# Fitting a helical minibinder to a DUF493 protein

The site on this DUF493 domain-containing protein from Bacteroidota posed a mixed chemical problem. Hydrophobic side chains on its strands and C-terminal tail lay among lysines and beside a serine-rich loop, so a binder had to cover greasy surface while satisfying the polar groups around it. All structures and outcomes described here are predictions from computation, not experimental results.

Target sequence: MKQDFEGLRKKLYKISFPDLYLFKFIVKSDVKKIAQIEALFNSDNAQIRLTESSKGTFVSISVKEIMLSSDEIINIYIQSSKIEGVIAL

Starting binder: SESEEFKEILSILIEILKYLIREEKLSKFNEKTIEDLTNVPMAMLEIADELEEEGYDINSPEARAAFFRRLGAYIRRAAARQ

Predicted structure:
């Protein structure tokens, strides 16, 4: 997990900020888990979309939000990693 | 537990897909393509959950075969929709 974020941080150096970044997460369909992910973002500015798996067992959460730095993006990944069962893409 | 070996295989496949999705997001991404790629790990997780609910021993050769057959069918259906 820690190594994945450092590799990602290197790739983010190439981004010119501000950048409209697309986050994607997969969780089991659970209102509480979805709310925990949504709480990581500014509800006034984030564009959030949910997509269910074929049987609705899982949901993917797509969030577009303007990020001001690579550190802001990495912090979202770190905070999401603290939520059990969340896969951050 | 009886799902540990399969969970390791699934984890590796998901890590490969995470890499591909992140590359698409950072370079030449198209939102439709990213969505289609995201649906693959989601389908994988759902198929694994289905097999456990159906009573498969998830570490058995039978479960692994069923998993890849269902995943292959999913991918072919998804490709046909393109």
């Amino acid at each position: 997990m820690k190594q994945d974020f450092e590799g990602l941080r290197k790739k983010l150096y190439k981004i010119s900020f501000p950048d409209l970044y697309l986050f994607k997460f997969i969780v089991k369909s659970d209102v509480k888990k979805i709310a925990q992910i949504e709480a990581l973002f500014n509800s006034d500015n984030a564009q959030i979309r949910l997509t269910e798996s074929s049987k609705g067992t899982f949901v993917s959460i797509s969030v577009k939000e303007i990020m001001l730095s690579s550190d802001e993006i990495i912090n979202i990944y770190i905070q999401s990693s603290k939520i059990e069962g969340v896969i951050a893409l | 537990s009886e799902s540990e070996e399969f969970k390791e295989i699934l984890s590796i496949l998901i890590e490969i897909l995470k890499y591909l999705i992140r590359e698409e997001k950072l370079s030449k991404f198209n939102e439709k393509t990213i969505e289609d790629l995201t649906n693959v790990p989601m389908a994988m997780l759902e198929i694994a959950d289905e097999l456990e609910e159906e009573g498969y021993d998830i570490n058995s050769p039978e479960a692994r075969a069923a998993f890849f057959r269902r995943l292959g069918a999913y991918i072919r259906r998804a490709a046909a929709r393109q």

The 82-residue binder met this surface with its first two helices. Each candidate was made from, and compared with, the best design up to that point, called the parent.

## E46K

E46K was classed as strongly affinity-reducing in the prediction. Glu46, on binder helix 2, had hydrogen-bonded to target Ser53 and Thr57 and to the loop backbone from Ser54 to Thr57. With lysine, the binder could not be placed reliably. Lysine cannot accept hydrogen bonds as a carboxylate does, and it probably also repelled target Lys55.

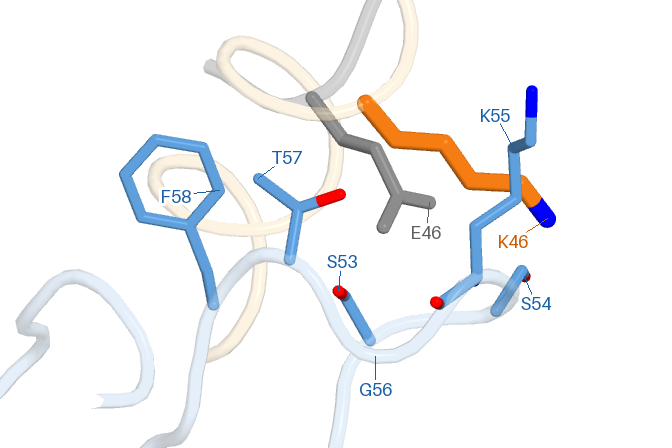
E46K laid onto the parent's pose by target Ser53 to Phe58, with the old side chain gray, the new one orange and target residues blue. These views use one predicted model apiece and draw its polar contacts as dashes; the text follows the consensus of the predictions, so the two can differ.

## L26R

Carrying L26R, the binder was predicted to attach less firmly. Leu26, on helix 1, had rested against target Lys11 and Ile15, whereas arginine only grazed Lys11. The substitution likely traded hydrophobic contact for an unwelcome pairing of positive charges.

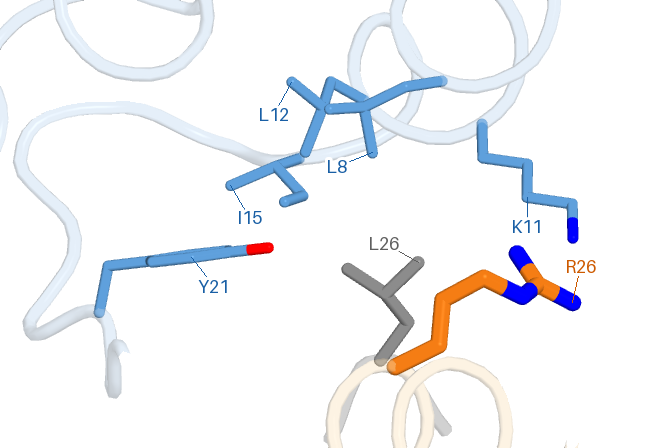
L26R with target Lys11, Leu12 and Ile15.

## E23R

With E23R in place, the modelled binder plausibly bound far worse. Glu23, on helix 1, had formed a salt bridge with target Lys11, and the variant had no dependable docking geometry. Charge reversal may have cost an attraction that this parent relied on.

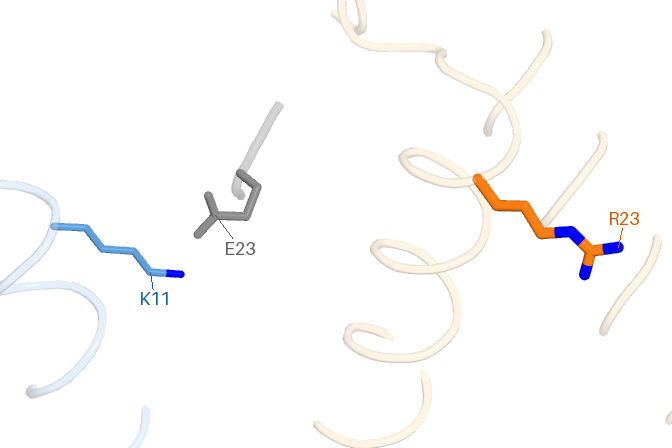
E23R laid onto the parent's pose beside target Lys11.

## E46N

The E46N candidate underperformed the parent in predicted binding. Asparagine kept a hydrogen bond to target Ser53 but lost the rest of glutamate's loop contacts, and binder Asp49 lost its salt bridge to target Lys28. A shorter, neutral side chain apparently could not span the loop as glutamate had.

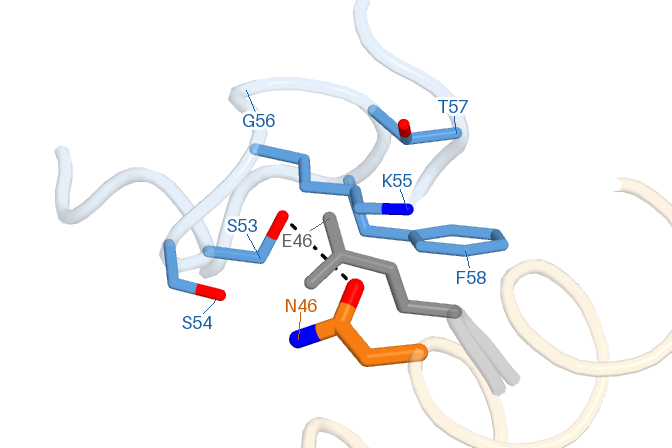
E46N with target Ser53 to Phe58.

## M42S

Following M42S, the complex showed severely impaired binding in the model. Met42, on helix 2, had lain against target Ile26, Ser53, Phe58, Val59 and Ser60. With serine, no trustworthy placement emerged, presumably because so small and polar a residue left that central patch uncovered.

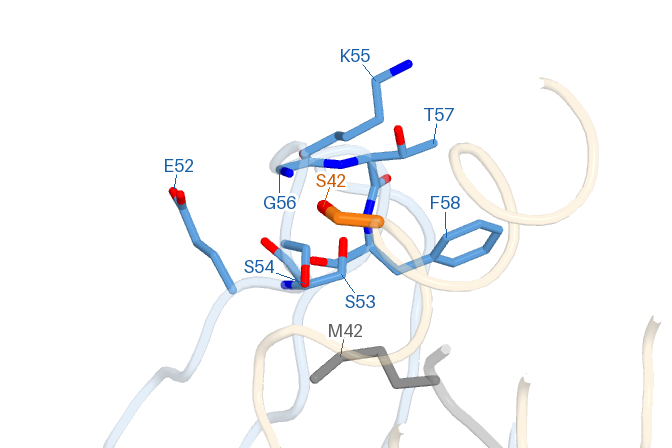
M42S laid onto the parent's pose near target Glu52 to Phe58.

## E46Y

The prediction classed E46Y as sharply affinity-reducing. Glutamate's hydrogen bonds to the target loop gave way to a complex of uncertain arrangement. Tyrosine's hydroxyl, carried on a bulky ring, seemed a poor stand-in for a compact carboxylate.

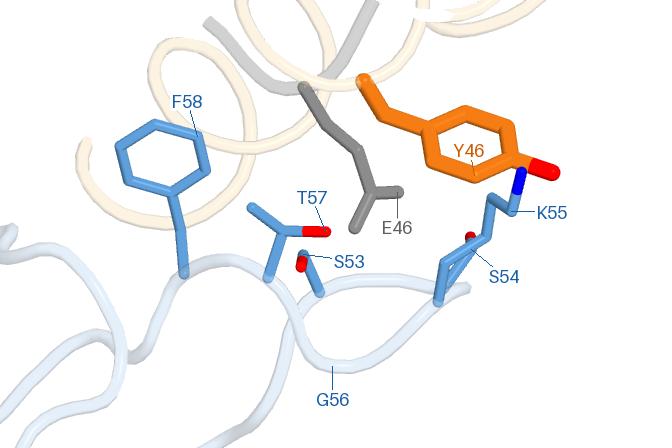
E46Y laid onto the parent's pose by target Ser53 to Phe58.

## K18I

Carrying K18I, the binder was expected to hold the target more firmly. On helix 1, lysine and isoleucine both touched target Ile87 and Leu89. The partners being unchanged, the gain may have come from facing this hydrophobic tail with a nonpolar side chain instead of a charged one. This candidate became the parent.

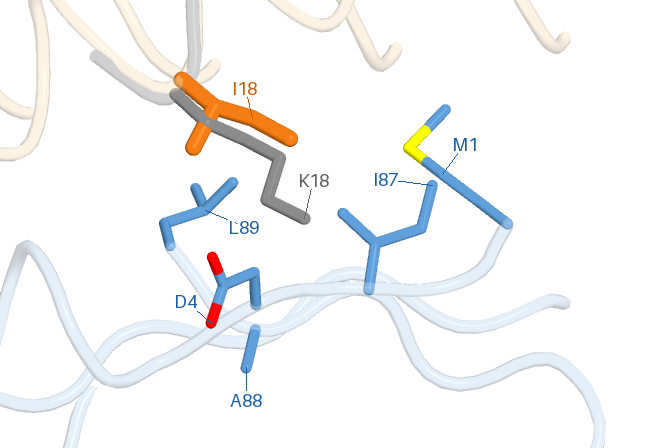
K18I with target Met1, Ile87, Ala88 and Leu89.

## P41M+E46F

With P41M+E46F, predicted binding was much worse. On helix 2, Met41 kept proline's contact with target Ile26 and added Leu89. Phe46 leaned on target Lys55 and Phe58 but made none of glutamate's hydrogen bonds. Binder Glu50 also lost target Lys55, and binder Ile18 lost target Leu89. Earlier results cast suspicion on E46F, although neither substitution was tried alone.

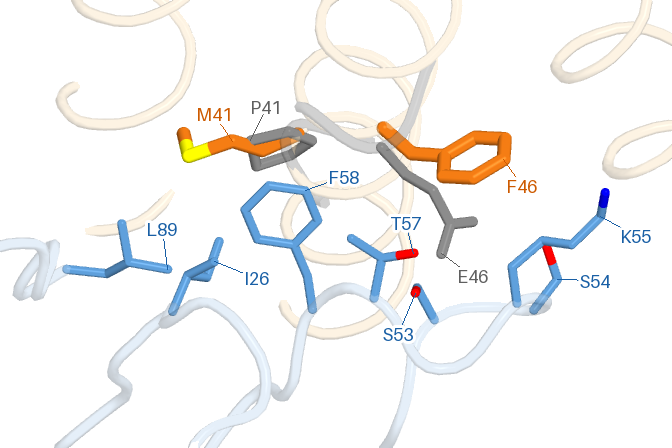
P41M+E46F with target Ile26, Lys55, Phe58 and Leu89.

## L45A+D49R

The L45A+D49R candidate fell far short of the parent in modelled binding. On helix 2, Ala45 still touched target Phe58, though with less side chain to offer than leucine. Arg49 hydrogen-bonded to target Thr57 but forfeited aspartate's salt bridge to target Lys28. Binder Ile18, Glu46 and Glu50 each lost contact with part of the target too. Reduced packing, charge reversal or both could have been responsible.

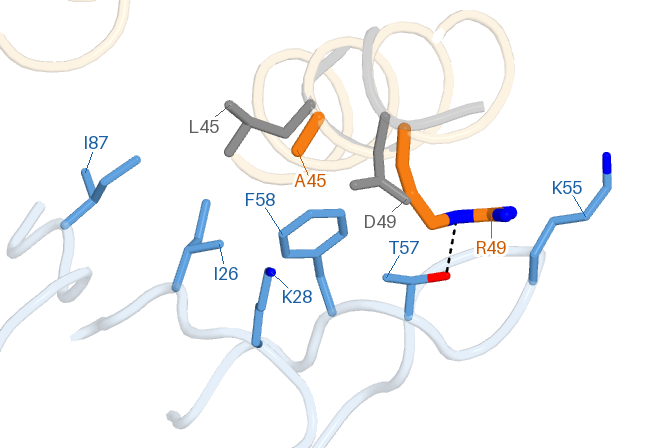
L45A+D49R with target Lys28, Thr57 and Phe58.

## L45T

Following L45T, computed binding was badly impaired. Leu45 had sat against target Phe58, and with threonine the binder found no convincing position. A short, polar, beta-branched residue probably covered the ring poorly and may also have weakened helix 2.

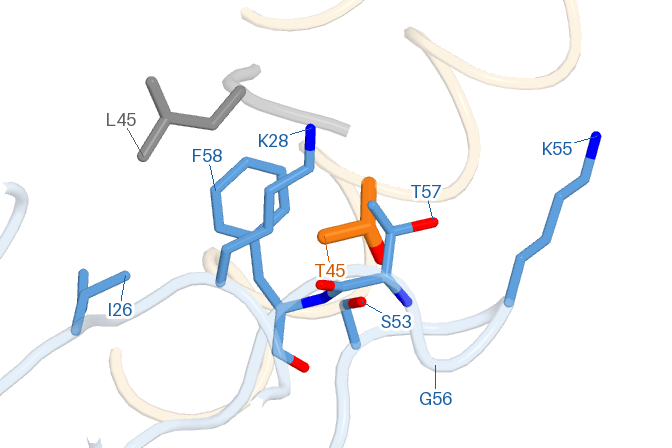
L45T laid onto the parent's pose near target Ile26, Lys28 and Phe58.

## K28R

K28R was classed as affinity-reducing by the model. Binder Lys28, in the loop after helix 1, had formed a salt bridge with target Asp19 and a hydrogen bond to the target Leu20 backbone. Arginine kept only the salt bridge, suggesting that lysine's compact amine fitted both partners better.

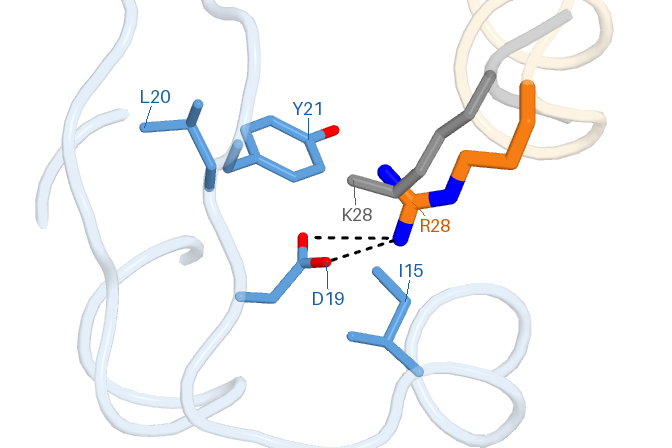
K28R with target Asp19 and Leu20.

## L26I+L45H

Carrying L26I+L45H, the binder was predicted to attach less firmly. Ile26 added target Leu12 and Ile15 to leucine's contact with Lys11, while His45 kept target Phe58 and reached Ile87. Binder Tyr19 and Arg22 gained contacts, but binder Ile18 lost target Ile87 and binder Lys25 lost target Tyr21. Histidine's polarity may have outweighed the added packing, though the substitutions were not separated.

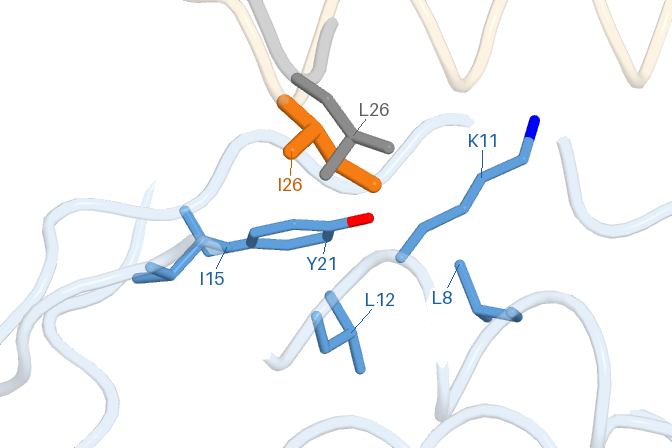
L26I with target Lys11, Leu12 and Ile15.

## P41L

With P41L in place, the modelled binder plausibly bound better. Leucine touched target Ile26, as proline had. Binder Met42 gained target Thr51 and binder Lys25 shifted its packing from target Tyr21 to Leu89, while binder Thr38 lost target Lys24 and Leu89. These exchanges offered no clear explanation, but leucine may have steadied helix 2 by restoring the backbone NH that proline lacks. The substitution was carried forward.

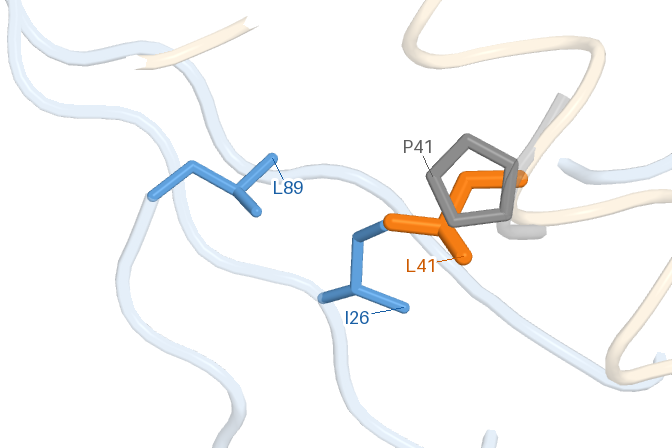
P41L with target Ile26 and Leu89.

## E31N

The E31N candidate roughly matched the parent in predicted binding. Glu31, on helix 2, had paired with target Lys64, whereas asparagine made no lasting target contact. Binder Leu45 picked up target Ile87. Either the salt bridge contributed little or the new packing offset its loss. The parent was retained.

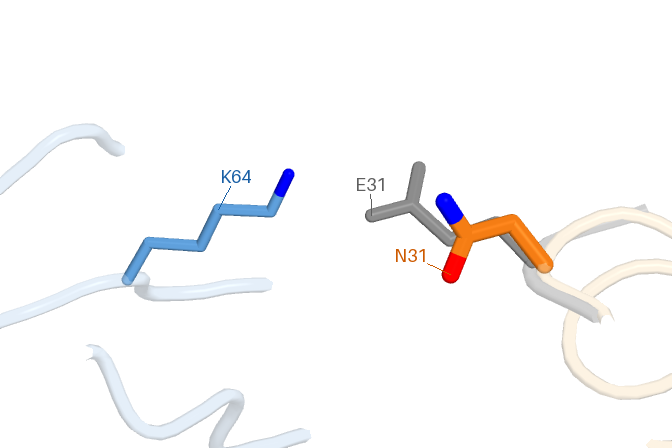
E31N with target Lys64.

## F29K+A43E

Following F29K+A43E, the complex showed improved binding in the prediction. Binder loop position 29 made no persistent target contact as either phenylalanine or lysine. On helix 2, Glu43 hydrogen-bonded to the side chain and backbone of target Ser54, which alanine had not engaged. That offered a likely explanation, but an indirect effect of F29K could not be excluded. Both substitutions entered the parent.

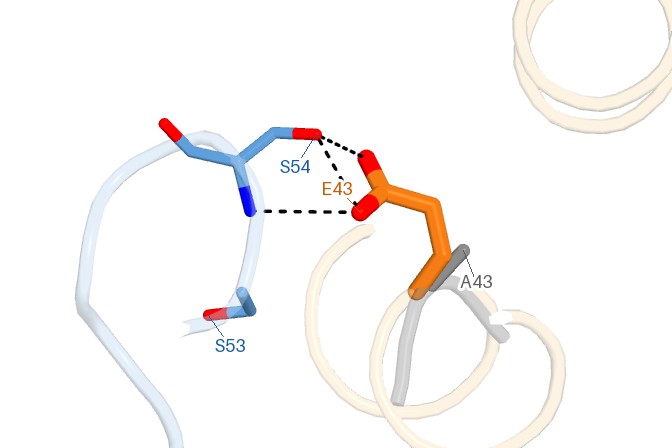
A43E with target Ser53 and Ser54.

## E23R on the updated parent

This time E23R was classed as roughly affinity-neutral in the model. The salt bridge to target Lys11 disappeared, and arginine found no stable partner. The same substitution had been very costly in the starting design, so the intervening changes had perhaps made the interface less dependent on this pair. It was not adopted.

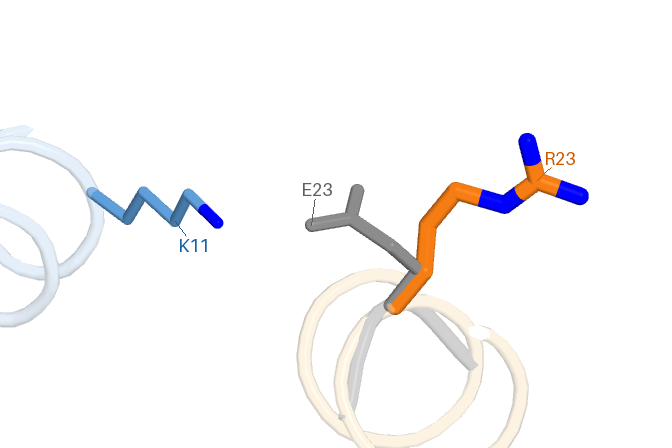
E23R with target Lys11.

## N39R

Carrying N39R, the binder was expected to attach with about equal firmness. Asparagine and arginine at this helix 2 position both merely brushed target Thr51, so the extra length and charge apparently found no use. The parent stayed as it was.

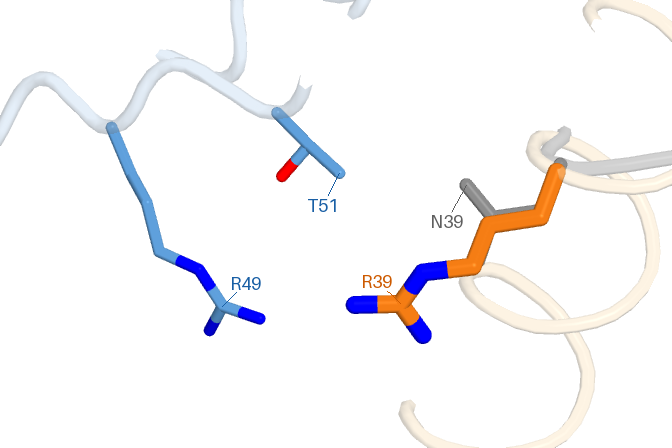
N39R with target Arg49 and Thr51.

## The resulting design

The best design carried K18I+F29K+P41L+A43E. It had a confidently modelled interface and was predicted to bind far better than the starting design.

Final binder: SESEEFKEILSILIEILIYLIREEKLSKKNEKTIEDLTNVLMEMLEIADELEEEGYDINSPEARAAFFRRLGAYIRRAAARQ

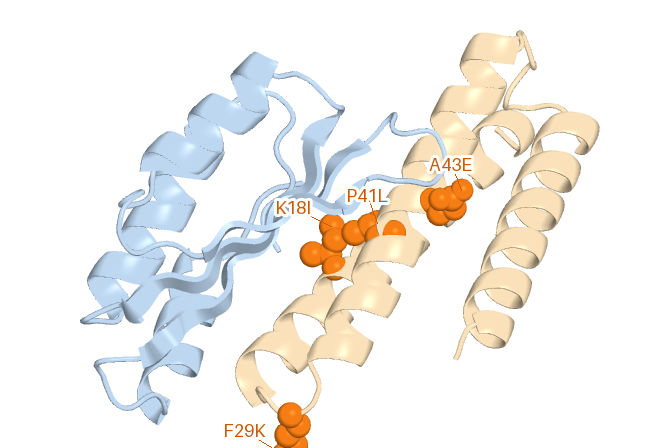
The final complex, with the target pale blue, the binder pale orange and side chains that differ from the start as orange spheres.

## What this target wants from a binder

The predictions favored a hydrophobic center, with binder Met42, Leu45 and Leu41 covering target Ile26 and Phe58, and binder Ile18 against the target's tail at Leu89. A nonpolar residue at binder position 26 also seemed to suit the surface around target Lys11.

Around that center, they favored well-fitted polar groups, above all binder Glu46 in the target's Ser53 to Thr57 loop. Binder Lys28 was preferred to arginine opposite target Asp19. Binder Glu43 beside target Ser54 and binder Asp49 opposite target Lys28 looked useful, though each was changed only as part of a pair. Binder positions 31 and 39 tolerated the substitutions tried, whereas the need for Glu23 depended on the parent.

The predictions argued against replacing binder Glu46, putting small or polar residues at positions 42 and 45, keeping proline at 41, or placing arginine at 26 beside the target's lysine.